Engineer: How does an antibody grip a patch where acidic and basic side chains crowd around exposed leucines and a tyrosine? Our target is S-adenosylmethionine decarboxylase proenzyme from Chloroflexota.

Target sequence: MTVQVNTLKLGEHFICDLSDCDRELLLDAERASELFTRAVDESGLTIVNKGFYKFNPHGFTCFLLLAESHASLHAWPEYGYCAIDLFTCNLSLDISPLVGRLQELFGAKHCSVYHLDRAAEVREPVLI

Starting Fv: VH: QVQLLQGGAGLLKPSETLSLTCAVYGGSVSEYSWSWIRQPPGKGLEWIGEINPIGFTYYNPSLESRISISVDTSKNQVFLRVRFVTAADTAVYFCSGEGFDLDTKIYFSIWGQGTMVTVSS VL: DIVMTQSPLSLPVTPGEPASISCRSSQSLESAIDKNRLVWYLQKPGQAPHLLIYLASKRYSGVPGRFSGSGSGTDFTLKISRVEVEDVGVYYCMQIHSKVDTFGQGTKLEIK

Predicted structure:
């Protein structure tokens, strides 16, 4: 029998790789950022602030500060690839459908997902 | 201008492994998606599979257990292997490249000349 | 897999007259951003296929203006406004919407 004393889950983290995305969409960084923002909003997460940066010659980063944590998107149009972090401390909300929605919106033929519980273990303190 | 030159063995015995190459000139193999397509004599086109710029592969489910597609960036080449061939694998095999020029937003499509592969009975 | 069905499979045409080829998919090829992921190829006798139309309606570079593509969802059409002798060959539609690409059966265009 495993005792669940001190098992703590404070957040869920989805680390998503989208491949074979629509490259023309990823070149339209403002539109792609807006689609990402809308999808996150429609999933029930509360957006507090937004950061957006376009790289030269291509690519962009969109970062959404959430009341419950964050969501981020890094786009590489040259590879048709997006790296996505979805982190939420709102454990009453299931955001796994958001991953499928993002795959559809960005036209990705493949999506690889790692799902991590945050603060799932209490670690020994390290004195520095 | 990107050009494709196909190579590899054209005559095989049953159960052998088909190995085909597609050499890429005038462009980088790592910047495009590459597909293999075959056409049995007198029949239509059949998609075999694809490898994308980050190395992920998609295969026709009917062939998936026998197929591998790979890229060698040092040789600037795309490869197709088909294991355990039978007479049903007799076809012309094509390699095809797809890309999207980020500056001009122009779609790129190019096909190799085709390699006739015959599997004896 | 998405099944692609072309009609007609054989299309005899008099030079100078129009031609129309239909392609139907078993599932919608429309993306969430309203792009239709269908392409048209022509394979002339003895040659590899070459691209005519992408995204259902966009003409590939160097393709004559007499070729046009239309349609959305599950129903797509390739039209040749005035067939020329050099247009003979087999026309294929192909979907690139799913992770497994699939071709139609082909339509053989011939001069009668």
């Amino acid at each position: 029998m495993t005792v669940q004393v001190n098992t703590l889950k404070l957040g869920e983290h989805f680390i998503c790789d989208l491949s074979d995305c629509d490259r023309e969409l990823l070149l339209d960084a403002e539109r792609a950022s807006e689609l990402f923002t809308r999808a996150v909003d429609e999933s029930g997460l509360t957006i507090v602030n937004k950061g957006f940066y376009k790289f030269n010659p291509h690519g962009f980063t969109c970062f959404l500060l959430l009341a419950e944590s964050h969501a981020s998107l890094h786009a590489w149009p040259e590879y048709g690839y997006c790296a996505i972090d979805l982190f939420t401390c709102n454990l009453s909300l299931d955001i796994s459908p958001l991953v499928g929605r993002l795959q559809e919106l960005f036209g990705a033929k493949h999506c690889s997902v790692y799902h991590l519980d945050r603060a799932a273990e209490v670690r020994e303190p390290v004195l520095i | 201008q990107v050009q494709l030159l196909q190579g590899g063995a054209g005559l095989l015995k049953p159960s052998e492994t088909l190995s085909l190459t597609c050499a890429v000139y005038g462009g980088s193999v790592s910047e495009y998606s590459w597909s293999w397509i075959r056409q049995p004599p007198g029949k239509g086109l059949e998609w075999i599979g694809e490898i994308n710029p980050i190395g992920f592969t998609y295969y026709n489910p009917s062939l998936e257990s026998r197929i591998s597609i790979s890229v060698d960036t040092s040789k600037n080449q795309v490869f197709l292997r088909v294991r355990f061939v039978t007479a049903a694998d007799t076809a012309v095999y094509f390699c095809s490249g797809e890309g999207f020029d980020l500056d001009t937003k122009i779609y790129f499509s190019i096909w190799g000349q085709g390699t006739m592969v015959t599997v004896s009975s | 897999d998405i099944v692609m069905t072309q009609s007609p499979l054989s299309l005899p045409v008099t030079p100078g007259e129009p031609a129309s080829i239909s392609c139907r998919s078993s599932q919608s090829l429309e993306s969430a951003i309203d792009k239709n992921r269908l392409v048209w190829y022509l394979q002339k006798p003895g040659q590899a296929p070459h691209l005519l139309i992408y995204l259902a309606s966009k003409r590939y570079s160097g393709v004559p203006g007499r070729f046009s593509g239309s349609g959305s969802g599950t129903d797509f059409t390739l039209k040749i406004s005035r067939v020329e002798v050099e247009d003979v060959g087999v026309y294929y539609c192909m979907q690139i919407h799913s992770k497994v690409d699939t071709f139609g059966q082909g339509t053989k265009l011939e001069i009668k």

Analyst: All structures and binding outcomes here are computed, not measured. Numbering is sequential along each chain. HC and LC mark the antibody's heavy and light chains; unmarked residues are the target's.

Engineer: Take HC p.Leu102Ile/LC p.Leu55Tyr. HC Leu102 rests against Leu27, His58, Pro77 and Glu78; LC Leu55 grazes Glu24. Is this mutant stronger or weaker than the start?

Analyst: Neither; predicted binding is equivalent, so the start remains the baseline. HC Ile102 trades Leu27 for Arg23, plausibly an even exchange, and LC Tyr55 stays peripheral.

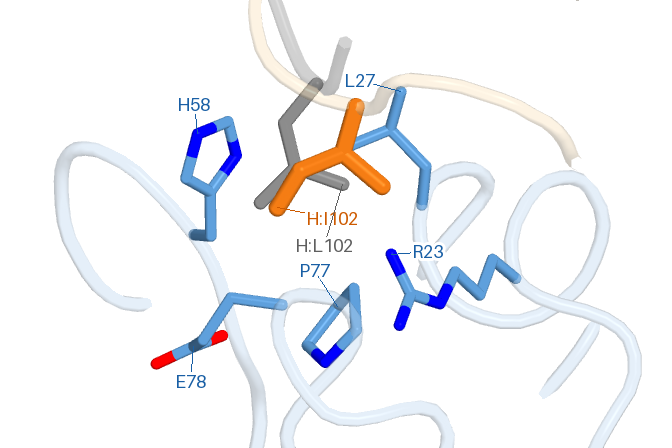
HC p.Leu102Ile, old side chain gray and new orange, with target Arg23, Leu27, His58, Pro77 and Glu78 in blue. Throughout, dashed lines are the polar contacts of just the one model drawn; only those that persist from model to model count as bonds in the text.

Engineer: HC Ile54 touches Ser19 and Tyr79; HC Tyr58 hydrogen-bonds to Asp20 and touches His110. Does HC p.Ile54Val/p.Tyr58His cost us binding?

Analyst: No, predicted binding holds, and the baseline stays. HC Val54 meets Tyr81, while HC His58 keeps only His110. New hydrogen bonds, HC Ser33 to Asp20 and HC Asn52 to Ser19, may compensate.

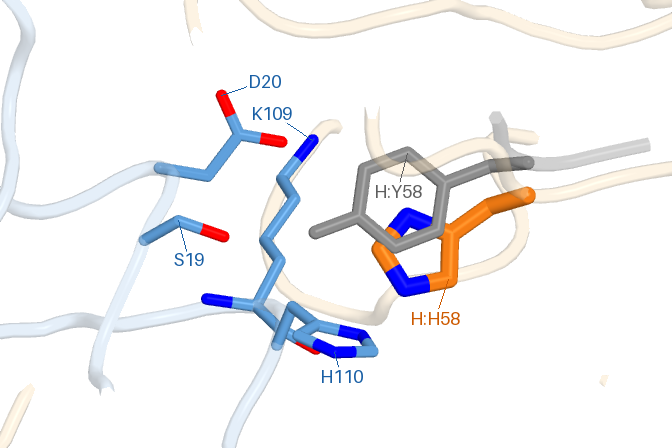
HC p.Tyr58His near target Asp20 and His110.

Engineer: HC Pro53 lies against Tyr79, and LC Lys99 brushes Lys109. Does HC p.Pro53Leu/LC p.Lys99Glu make the antibody stickier?

Analyst: Yes, it is predicted stickier and becomes the baseline. HC Leu53 adds contact with Arg23, and LC Glu99 hydrogen-bonds to His110, though HC Tyr58 releases Asp20. Longer reach and one less positive charge near Lys109 could both help.

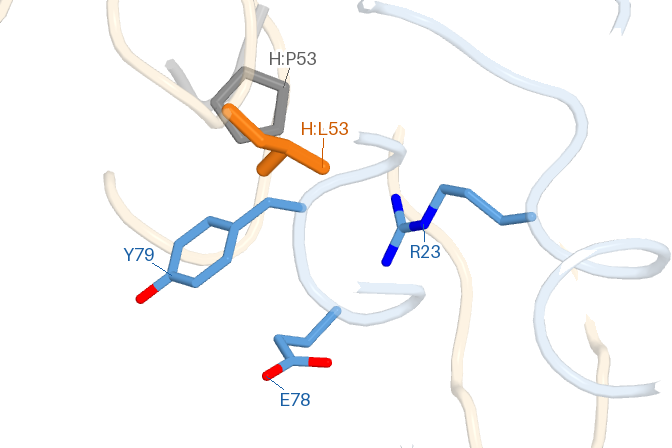
HC p.Pro53Leu beside target Arg23 and Tyr79.

Engineer: Assess whether HC p.Leu53Trp/p.Phe100Leu damages binding. HC Leu53 spans Arg23 and Tyr79; HC Phe100 covers Arg23, Glu24 and Leu27.

Analyst: It does; modelled binding suffers badly. HC Trp53 keeps both partners, but HC Leu100 loses Leu27 and a backbone hydrogen bond to Arg23, and the pose shifts. Either the bulky indole or the missing phenyl ring might be responsible.

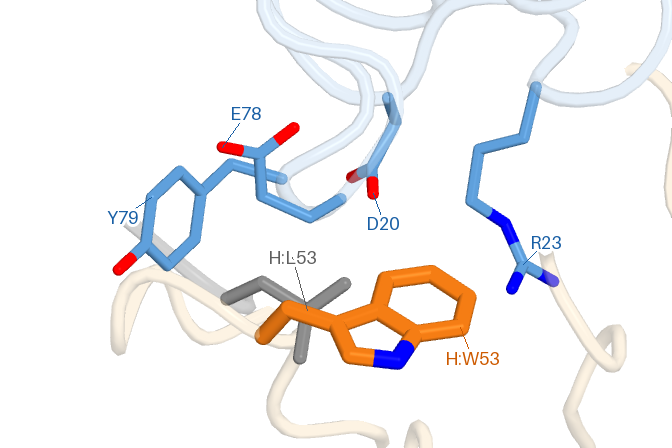
HC p.Leu53Trp beside target Arg23 and Tyr79.

Engineer: HC p.Leu102Lys/LC p.Glu99Leu replaces the leucine amid Leu27, His58, Pro77 and Glu78, and the glutamate bonded to His110. Stronger or weaker?

Analyst: Far weaker, by prediction. No reliable pose emerges, so new contacts are unknown. Burying a charge or removing a hydrogen-bond acceptor could each hurt.

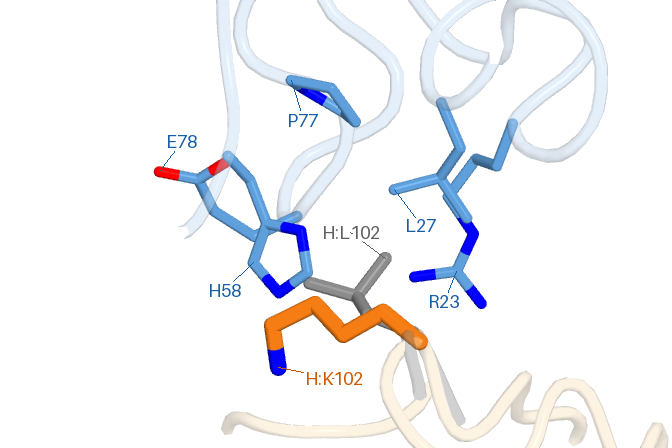
HC p.Leu102Lys with target Leu27, His58, Pro77 and Glu78.

Engineer: HC Asn52 bonds to Ser19 and touches Asp20; HC Leu53 meets Arg23 and Tyr79. Does HC p.Asn52Tyr/p.Leu53Glu cost anything?

Analyst: No, computed binding holds, leaving the baseline unchanged. HC Tyr52 hydrogen-bonds to Asp20 and His110, and HC Glu53 forms a salt bridge with Arg23. Losses may offset this: HC Phe100 leaves Leu27, and LC Glu99 loses its hydrogen bond.

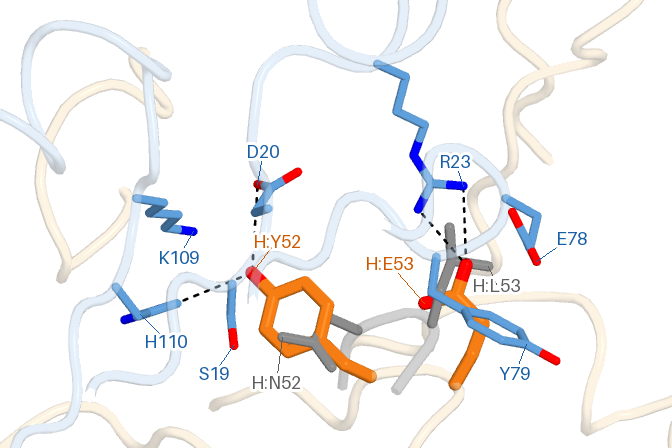
HC p.Asn52Tyr/p.Leu53Glu among target Ser19, Asp20, Arg23, Tyr79 and His110.

Engineer: HC p.Phe100Gln/LC p.Ser98Thr changes the ring over Arg23, Glu24 and Leu27, plus a serine skimming Lys109. Any stickier?

Analyst: No, less sticky in the model. HC Gln100 keeps the backbone bond to Arg23 but none of the packing, suggesting that a flexible amide substitutes poorly for the ring.

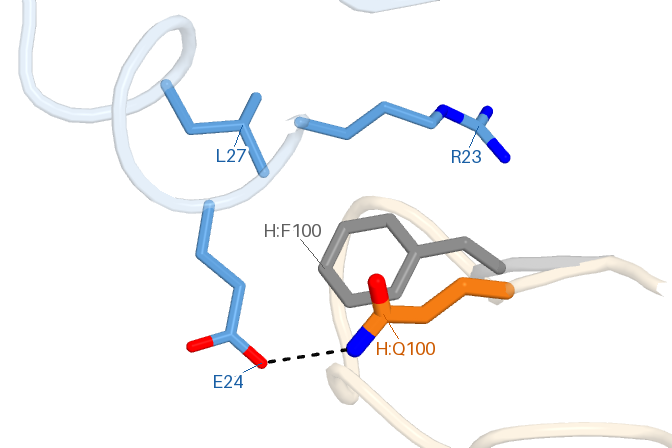
HC p.Phe100Gln facing target Arg23, Glu24 and Leu27.

Engineer: HC Lys105 leans on Leu27, LC Ile96 grazes Lys109, and LC Asp101 pairs with that lysine. Does HC p.Lys105Ile/LC p.Ile96Asn/LC p.Asp101Pro damage binding?

Analyst: Yes, predicted binding suffers severely, with no dependable pose. Proline cannot form the salt bridge and may distort the loop, but no replacement is isolated.

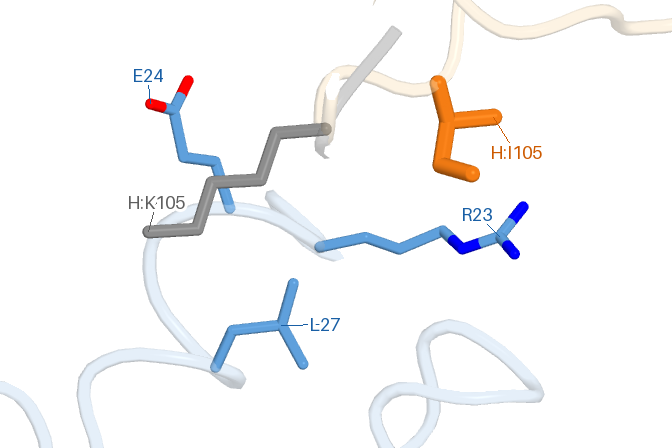
HC p.Lys105Ile laid onto the baseline's pose, with target Arg23, Glu24 and Leu27.

Engineer: LC Lys35 forms salt bridges with Asp22 and Glu24, and LC Lys58 with Glu24. Is LC p.Lys35Arg/p.Lys58Arg stronger or weaker?

Analyst: Stronger, as predicted binding goes, and it becomes the baseline. LC Arg35 pairs with Asp22, despite nearby Arg31, and LC Arg58 with Glu24. Their broad guanidinium groups may hold these carboxylates better. HC Tyr58 also regains its bond to Asp20.

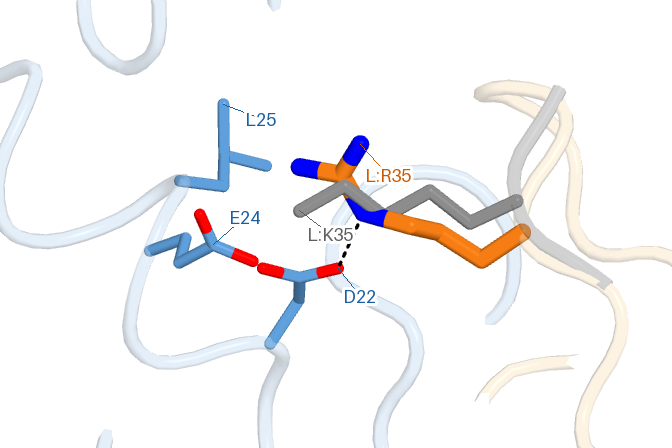
LC p.Lys35Arg near target Asp22, Glu24 and Leu25.

Engineer: LC Ser31 has no lasting contact, while LC His97 and LC Ser98 scarcely reach Lys109. Does LC p.Ser31Thr/p.His97Leu/p.Ser98Thr cost us binding?

Analyst: No, it gains predicted binding, and all three replacements join the baseline. The contacts are unchanged and do not explain the gain.

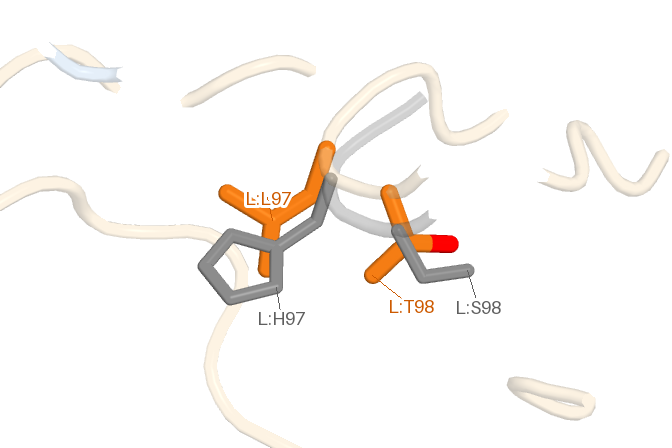
LC p.His97Leu/p.Ser98Thr, with no target residue close enough to draw.

Engineer: HC Leu53 and HC Phe100 flank Arg23, and LC Arg58 pairs with Glu24. Is HC p.Leu53Val/HC p.Phe100Pro/LC p.Arg58Lys stickier?

Analyst: No, it is predicted far less sticky. Both HC replacements keep their partners, but LC Lys58 lets go of Glu24, and HC Glu50 loses its salt bridge with Lys109. Proline may also reshape its loop, since HC Leu102 leaves Pro77.

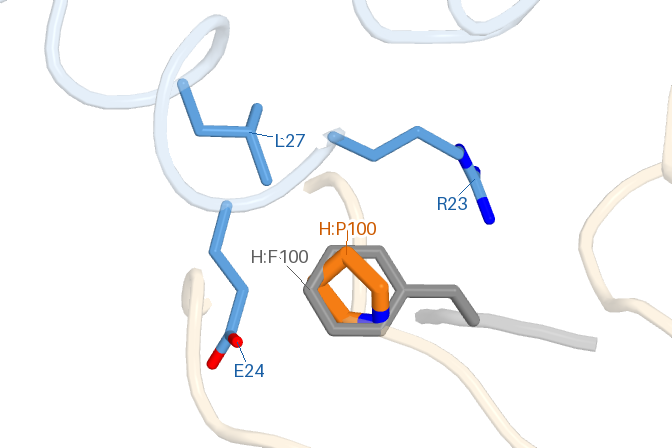
HC p.Phe100Pro facing target Arg23, Glu24 and Leu27.

Engineer: HC Leu53 touches Arg23 and Tyr79, LC Arg35 pairs with Asp22, and LC Glu99 bonds to His110. Assess whether HC p.Leu53Pro/LC p.Arg35Lys/LC p.Glu99Lys damages binding.

Analyst: It does; computed binding suffers. HC Pro53 hardly reaches its neighbours and LC Lys99 lacks the hydrogen bond. Those losses may outweigh LC Lys35 reaching both Asp22 and Glu24.

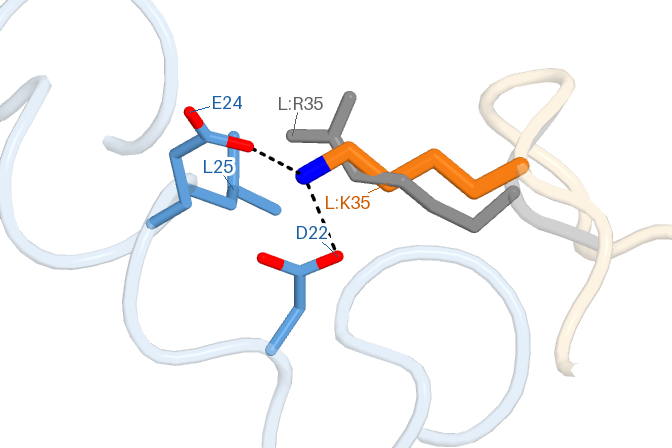
LC p.Arg35Lys near target Asp22, Glu24 and Leu25.

Engineer: HC Phe56 rests on His110, and HC Lys105 on Leu27. Is HC p.Phe56Gln/p.Lys105Tyr stronger or weaker?

Analyst: Neither, in the model, so the baseline stands. HC Gln56 hydrogen-bonds to Ser19 and HC Tyr105 adds contact with Glu24, perhaps balancing a lost bridge between HC Glu50 and Lys109.

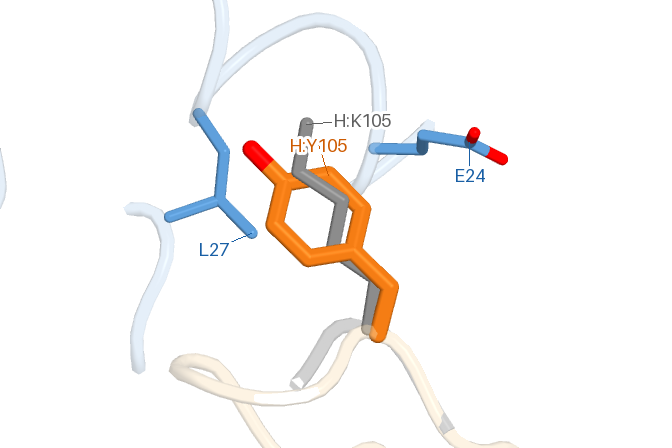
HC p.Lys105Tyr beside target Glu24 and Leu27.

Engineer: HC p.Lys105Tyr/LC p.Ile96Asp changes that lysine on Leu27 and an isoleucine whose backbone bonds to Lys109. Any cost?

Analyst: None expected; binding holds and the baseline stays. LC Asp96 keeps the backbone bond. HC Tyr105 again adds Glu24, possibly offset by LC Arg37 losing Gly107.

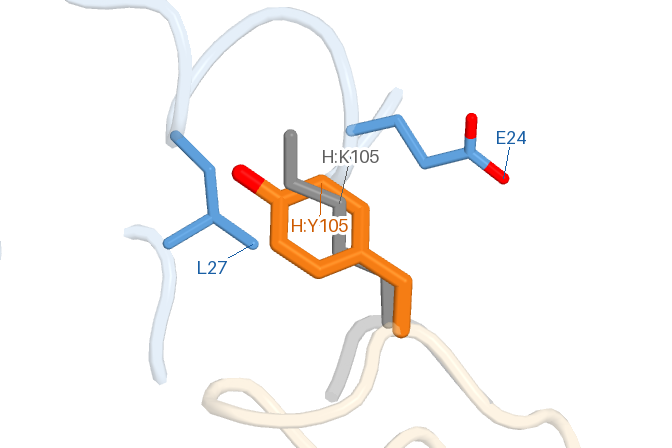
HC p.Lys105Tyr in this mutant, with target Glu24 and Leu27.

Engineer: Which design comes out best?

Analyst: The one carrying HC p.Pro53Leu and LC p.Ser31Thr/p.Lys35Arg/p.Lys58Arg/p.His97Leu/p.Ser98Thr/p.Lys99Glu. It is predicted to bind far better than the start, with a confidently modelled interface.

Its sequence: VH: QVQLLQGGAGLLKPSETLSLTCAVYGGSVSEYSWSWIRQPPGKGLEWIGEINLIGFTYYNPSLESRISISVDTSKNQVFLRVRFVTAADTAVYFCSGEGFDLDTKIYFSIWGQGTMVTVSS VL: DIVMTQSPLSLPVTPGEPASISCRSSQSLETAIDRNRLVWYLQKPGQAPHLLIYLASRRYSGVPGRFSGSGSGTDFTLKISRVEVEDVGVYYCMQILTEVDTFGQGTKLEIK

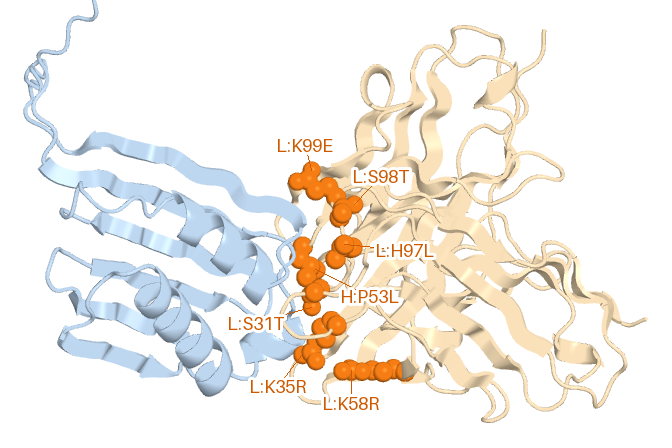
The final complex, target pale blue and antibody pale orange, with side chains that differ from the start as orange spheres.

Engineer: What does this target want from a binder?

Analyst: The predictions favor nonpolar packing bordered by matched charges: phenylalanine at HC 100 over Arg23, Glu24 and Leu27, leucine at HC 53 against Tyr79, and a branched aliphatic residue at HC 102. They favor arginines at LC 35 and LC 58 facing Asp22 and Glu24, and acids at LC 99 and LC 101 facing His110 and Lys109. HC positions 52, 54, 56 and 58 tolerate some change.

They argue against losing the HC 100 ring, and against tryptophan or proline at HC 53, lysine at HC 102, or removing those LC acids. Every mutant combines replacements, so each single-position preference remains an inference.